# A nanobody against a DUF7669 protein: review of the interface

The target was a DUF7669 domain-containing protein from Deinococcus, and the sequence used may represent just one domain of it.

Target sequence: MTCREAILDAIRDLLRGREDQTFTPVEVALFMLAREAPYKELTIRGTISHLMCTDEPDPTGRRSQELERVGRGRYRLR

The site was a mostly helical surface with adjoining loops, and the binder was a nanobody (VHH) of 119 residues.

Starting nanobody: QLQLVESGGGLVQPGGSLRLSCEASGSISSIQVMAWYRQAPGKQRELVAWITMYGAPGYADSVKGRFTISRDNAKNTVYLQMNSLRPEDTAIYYCAAFTIEDRSVAFHWGKGTPVTVSS

The two are predicted to dock like this:
């Protein structure tokens, strides 16, 4: 499982039962680390903020559009 | 400066129930997630249940439907209600709190409370 896939799995569990379907990178990192995911905190936070919410497709495949910025350091699933 | 004190462990027969408590004191305002882990002799520690400050609980598959995590904000206490206990639930149960300190994730652990499920 890639870091990106693990992040998406964590977000789905983190958002379960919440009215607010937004999250912060630190919330996801905390949750993944509590579940002993094999990634460092800064890798998780950086993947969310820099690699998973690009505005257009990245032909190299390093960036993706699974997430959307919604302001004040918050994100949502696209 | 964050302290976590577990209580409520003990000896119980299969099918029985126990309620574990974890009281947090000190620097509690930074807590983002509280969780219960357990470790049986000769095995790796495993996550059992968690609760976010947004109120969403979660559970390991092995305890779903039998265990319930809850939070009493007035007492800064998290509970683990354990029903339909089985011998494989025997372990030391640890409370943990996950915080943001110096812009980073930090982990805080209690000393553990032993639970034995045996006839």

Positions are numbered sequentially along each chain, not by an antibody scheme. All structures and binding effects described here were computed, and none was measured.

At the centre of the site, a target helix presented the nonpolar residues V26, L30, F31, L33 and A34, with the charged R18, R35, E36, E41 and R45 around them. In the starting design, F98, I100 and V105 of the binder's third complementarity-determining loop (CDR3) lay against this helix, while positions 103 to 105 made hydrogen bonds to target E41 and R45. Binder Q32 in CDR1 met target L30, and W50 and Y54 in CDR2 met target F31 and R18, respectively. The framework residues Y37, R45 and L47 engaged the target from A34 to E36.

Each variant was compared with its parent, the best design at that point.

## CDR3 positions 103 and 107

Mutating R to G at position 103 left the ranking about the same. Binder R103 had formed a backbone hydrogen bond with target R45, and glycine kept it. A main-chain bond needs no particular side chain, which probably explains why the arginine could go. The starting design remained the parent.

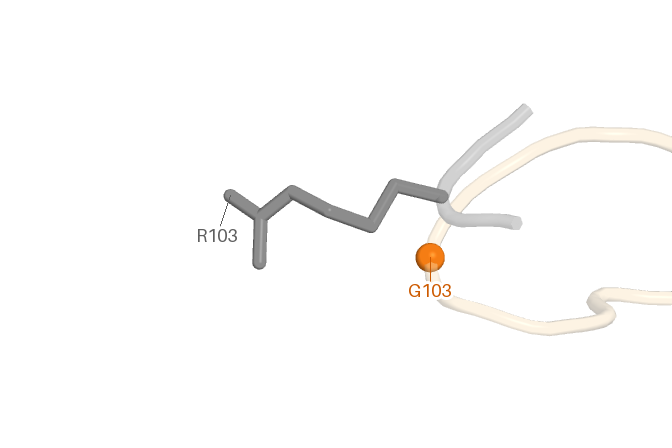
R to G at position 103, with the old side chain in gray and the new residue in orange; target residues, blue in these close-ups, are too distant to appear here. Only one of the repeated predictions is pictured each time, with dashes for its possible hydrogen bonds; a bond that most other predictions lack is treated as absent in the text.

The next variant combined R to G at position 103 with F to R at position 107, and it ranked better. G103 again kept the backbone bond to target R45, while neither phenylalanine nor arginine at 107 made a lasting contact with the target. Since glycine alone had been neutral, the gain pointed to R107, at least alongside G103, although the contacts did not explain it. Both mutations were carried forward in the new parent.

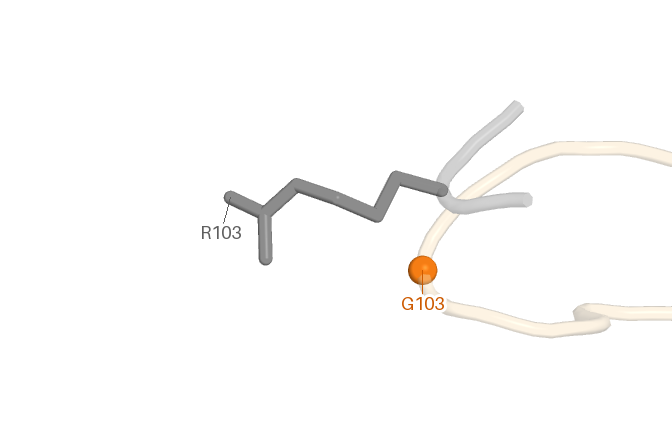
R to G at position 103 in the double mutant, with no target residue near enough to be drawn.

## CDR2 and the loop around target R18

For Y to R at position 54, in CDR2, the predicted effect was strongly negative. The tyrosine had rested against target R18, and after the mutation the nanobody could not be placed reliably on the target. An aromatic ring can lie along an arginine side chain, whereas a second arginine brings like charges together. Lost packing and repulsion were thus plausible causes, and the parent kept Y54.

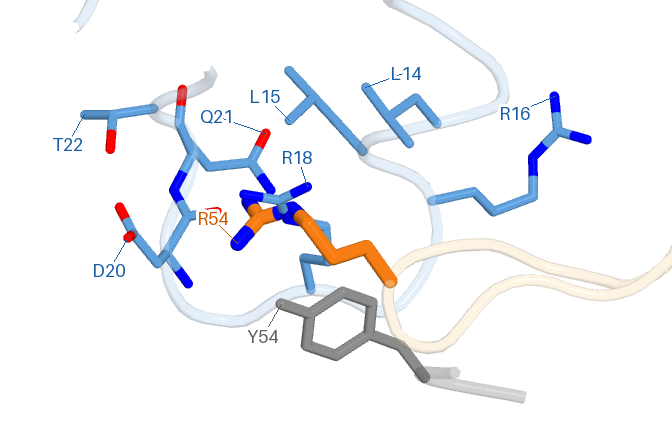
Y to R at position 54, overlaid on the parent's pose, with target residues including R16, R18, D20 and Q21.

## CDR3 along the central helix

Changing I to Y at position 100 gave a far poorer predicted binder. The isoleucine had fitted against target V26, E27 and L30. Tyrosine still touched V26 and L30 and added a hydrogen bond to target R45, but the nanobody shifted. Binder F98 picked up target L33, and R107 formed a hydrogen bond to the L33 backbone and a salt bridge with target E36. Meanwhile, binder S104 and V105 lost their hydrogen bonds to target E41, and V105 left target A29. The larger ring seemed to unseat the loop at a cost that the new bonds did not repay, so I100 stayed.

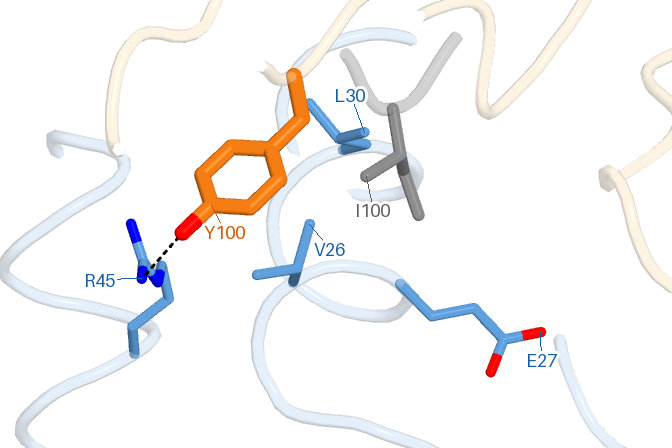
I to Y at position 100, beside target V26, E27, L30 and R45.

With G to P at position 103, the nanobody was much less likely to bind, by the model. Glycine had supplied a backbone hydrogen bond to target R45, while the proline variant had no dependable binding geometry. Proline restricts the main chain and lacks an amide hydrogen, so it may have prevented a loop shape open to both arginine and glycine. The mutation was dropped.

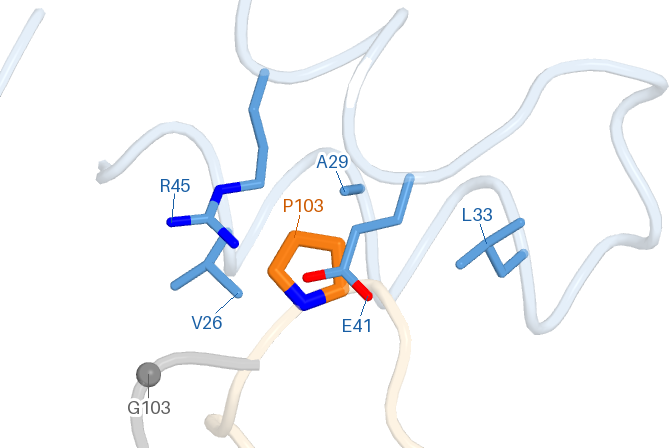
G to P at position 103, overlaid on the parent's pose, with target V26, A29, L33, E41 and R45.

The variant with F to Y at position 98 ranked far worse and was set aside. Phenylalanine had covered target L30 and A34. Tyrosine appeared in a different binding arrangement, touching target V26, L30 and E41 and hydrogen bonding to E41. The only chemical addition was a hydroxyl, which suggested that the nonpolar patch at L30 and A34 offered that group no suitable partner.

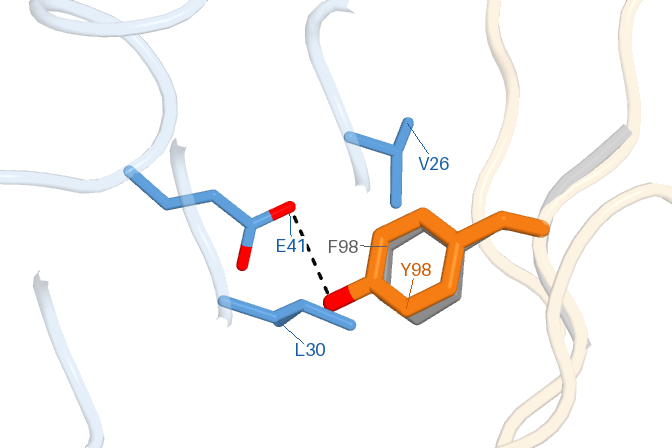
F to Y at position 98, with the parent overlaid on the variant's pose near target V26, L30 and E41.

## Position 54 in CDR2

Replacing Y with K at position 54 made a much poorer predicted binder. The parent's contact between Y54 and target R18 gave way to a complex too uncertain to interpret. Lysine and arginine differ in shape, but both remove the ring and bring positive charge toward R18. These two variants could not separate those effects, and tyrosine was retained.

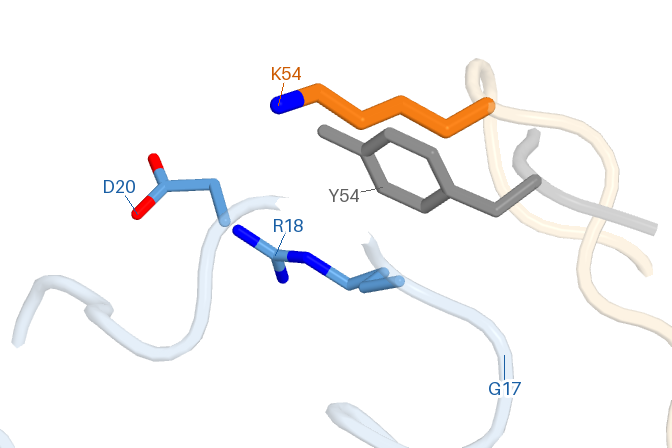
Y to K at position 54, near target G17, R18 and D20.

## CDR3 around target A29 and L30

The predicted effect of V to Y at position 105 was large and negative. Valine had nestled among target A29, L30, L33 and E41, with a backbone hydrogen bond to E41. With tyrosine, the model found no convincing placement. A long ring with a polar tip was probably too much for this closely surrounded position, and the parent was unchanged.

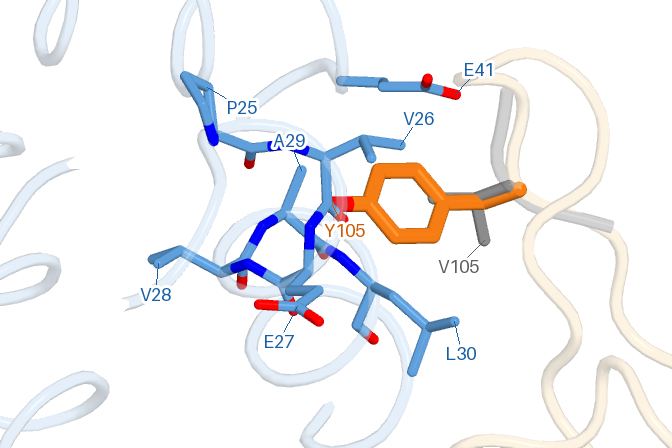
V to Y at position 105, overlaid on the parent's pose, with target P25 through L30 and E41.

A mutation of V to I at position 105 ranked better and became the new parent. Isoleucine kept the contacts with target A29, L30 and E41 and reached V26 in place of L33. Its backbone bond to E41 disappeared, as did the bonds from binder S104 to target E41 and from G103 to target R45. One extra methylene apparently improved the nonpolar fit enough to outweigh the lost hydrogen bonds.

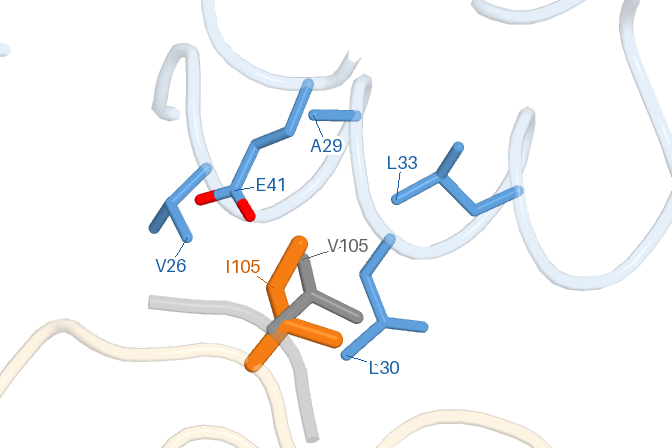
V to I at position 105, among target V26, A29, L30, L33 and E41.

Against this parent, I to K at position 105 was far less likely to bind, by the model. Isoleucine had lain against target V26, A29, L30 and E41, whereas lysine yielded no trustworthy complex. Although E41 offered an opposite charge nearby, putting a charged amine among mostly nonpolar neighbours probably cost more than a salt bridge could return. I105 was kept.

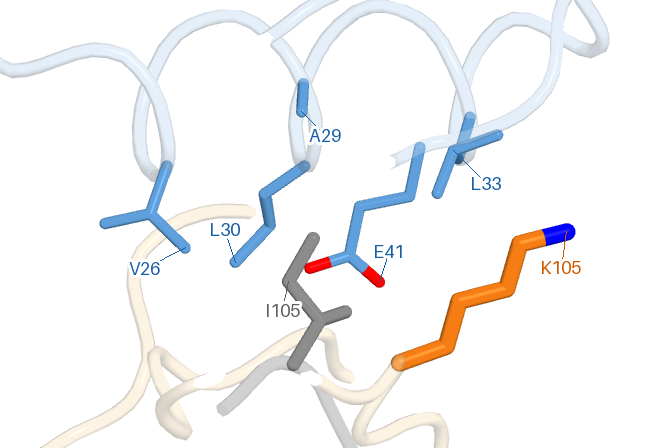
I to K at position 105, overlaid on the parent's pose, with target V26, A29, L30, L33 and E41.

Pairing I to F at position 100 with I to K at position 105 ranked far worse. The two isoleucines had shared target V26 and L30, and without them the binding mode was unresolved. Lysine alone had been enough for a large drop, so this variant said little about phenylalanine at 100. Neither mutation was carried forward.

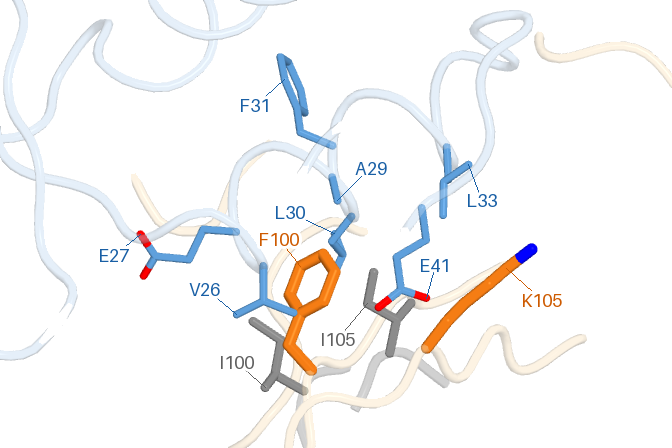
I to F at position 100 and I to K at position 105, overlaid on the parent's pose, with target residues including V26, E27, L30 and E41.

## CDR3 positions 98 and 103

For F to W at position 98, the predicted effect was positive, and the variant became the parent. Tryptophan held phenylalanine's contacts with target L30 and A34 and extended to L33. Nearby, binder V33 gained target A34 and L47 gained target E36. Binder Y37 lost its hydrogen bond to the A34 backbone and its contact with E36, and W50 came away from target F31. The broader ring likely helped by covering more of the nonpolar helix face.

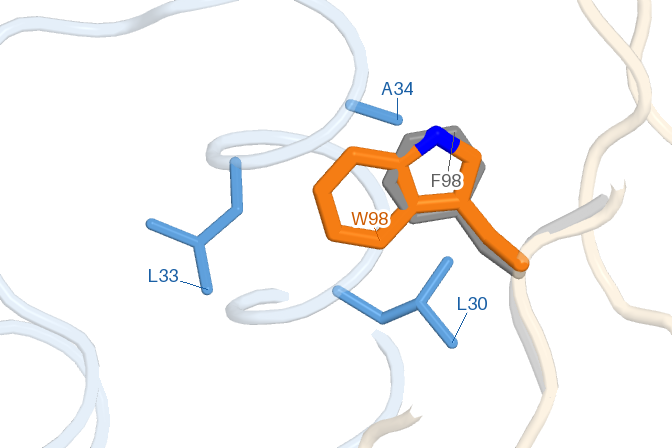
F to W at position 98, against target L30, L33 and A34.

Exchanging G for E at position 103 had an essentially neutral predicted effect. Glycine had only grazed target V26 and R45, while glutamate made both a backbone hydrogen bond and a salt bridge with that arginine. Binder Y37 regained its interactions with target A34 and E36, L47 added a backbone bond to E36, and V33 lost A34. A salt bridge at the edge of an interface competes with water, which may explain the lack of benefit. The parent kept G103.

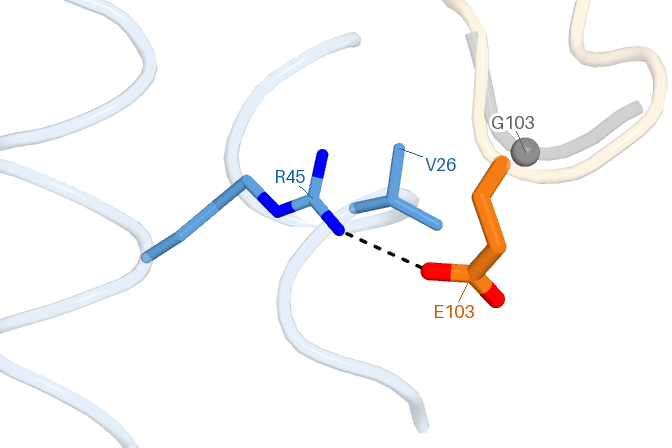
G to E at position 103, near target V26 and R45.

With W to L at position 98, the design ranked far worse. Leucine touched target L30 and A34 but did not reach L33. Binder V33 lost target A34 and L47 lost target E36, while W50 returned to target F31, and Y37 and R107 hydrogen bonded to the target backbone at A34 and L33, respectively. These additions apparently could not replace the broad ring, and W98 stayed.

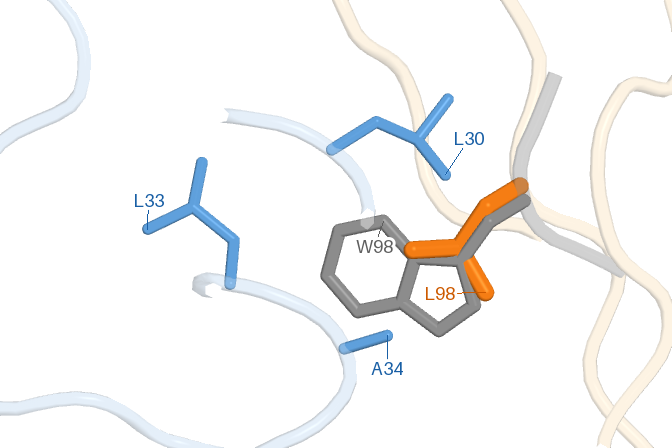
W to L at position 98, against target L30, L33 and A34.

The variant carrying W to M at position 98 was a poorer predicted binder than the parent, by a smaller margin than leucine. Methionine likewise met target L30 and A34 without L33. Binder Y37 recovered its interactions with target A34 and E36, L47 made a backbone bond to E36, and V33 lost A34. The flexible chain may have adapted better than branched leucine while still covering less than tryptophan, which was retained.

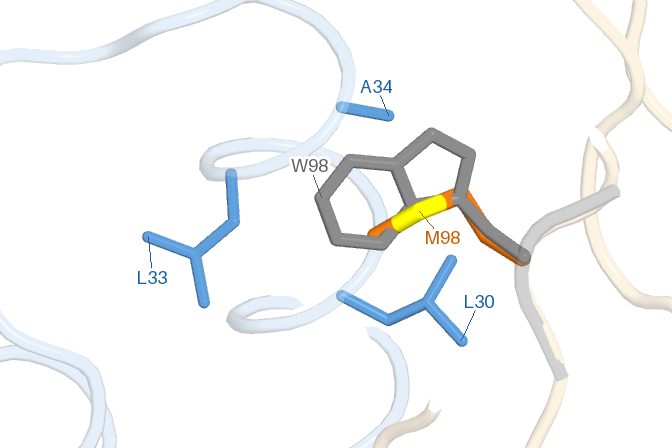
W to M at position 98, beside target L30, L33 and A34.

Mutating G to A at position 103 left the nanobody about as likely to bind, by the model. Alanine, like glycine, only brushed target V26 and R45. Binder Y37 regained target A34 and E36, the binder's own R45 formed a salt bridge with E36, and V33 lost A34. This fitted a peripheral position where backbone freedom mattered more than the side chain, and the parent stood.

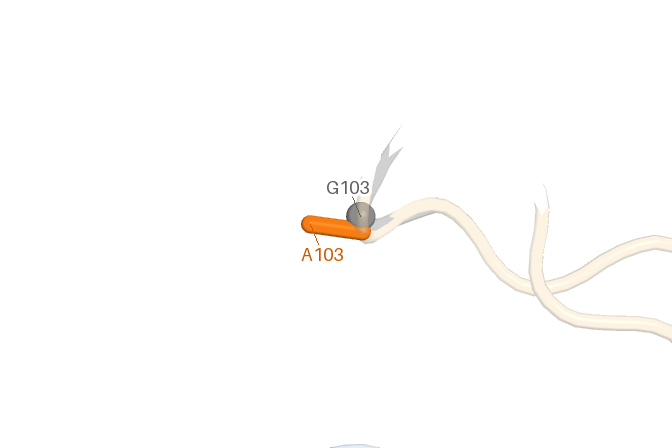
G to A at position 103, with no target residue close enough to be shown.

## The whole interface

The best design of the series carried F to W at position 98, R to G at 103, V to I at 105 and F to R at 107. It ranked far better than the start, and its interface was predicted with confidence.

Final nanobody: QLQLVESGGGLVQPGGSLRLSCEASGSISSIQVMAWYRQAPGKQRELVAWITMYGAPGYADSVKGRFTISRDNAKNTVYLQMNSLRPEDTAIYYCAAWTIEDGSIARHWGKGTPVTVSS

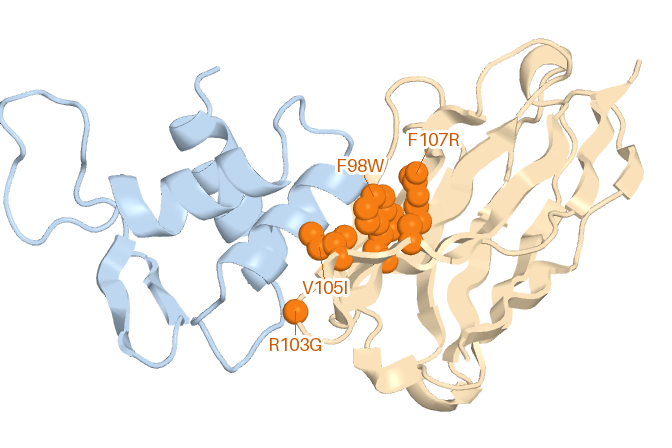
The whole final complex, with the target in pale blue, the binder in pale orange and the side chains that differ from the start as orange spheres.

The predictions favored close nonpolar coverage of the target helix from V26 to A34, carried by three binder residues that converged on target L30. Position 98 did best with the broad ring of tryptophan, while positions 100 and 105 did best with the branched aliphatic chain of isoleucine. Beside them, the preferred residue at 54 was an uncharged aromatic, tyrosine, lying against target G17 and R18. Binder Q32, V33, L47, W50 and T52 completed the interface but were never varied. Position 103 tolerated arginine, glycine, glutamate and alanine in the backgrounds tested, and arginine was favored at 107 without a steady contact to account for it.

The predictions argued against a positive charge in place of Y54, tyrosine at 98, 100 or 105, smaller nonaromatic side chains at 98, lysine at 105 and proline at 103. Extra hydrogen bonds and salt bridges did not by themselves signal a better design, and the model appeared to favor a well-fitted hydrophobic centre over either.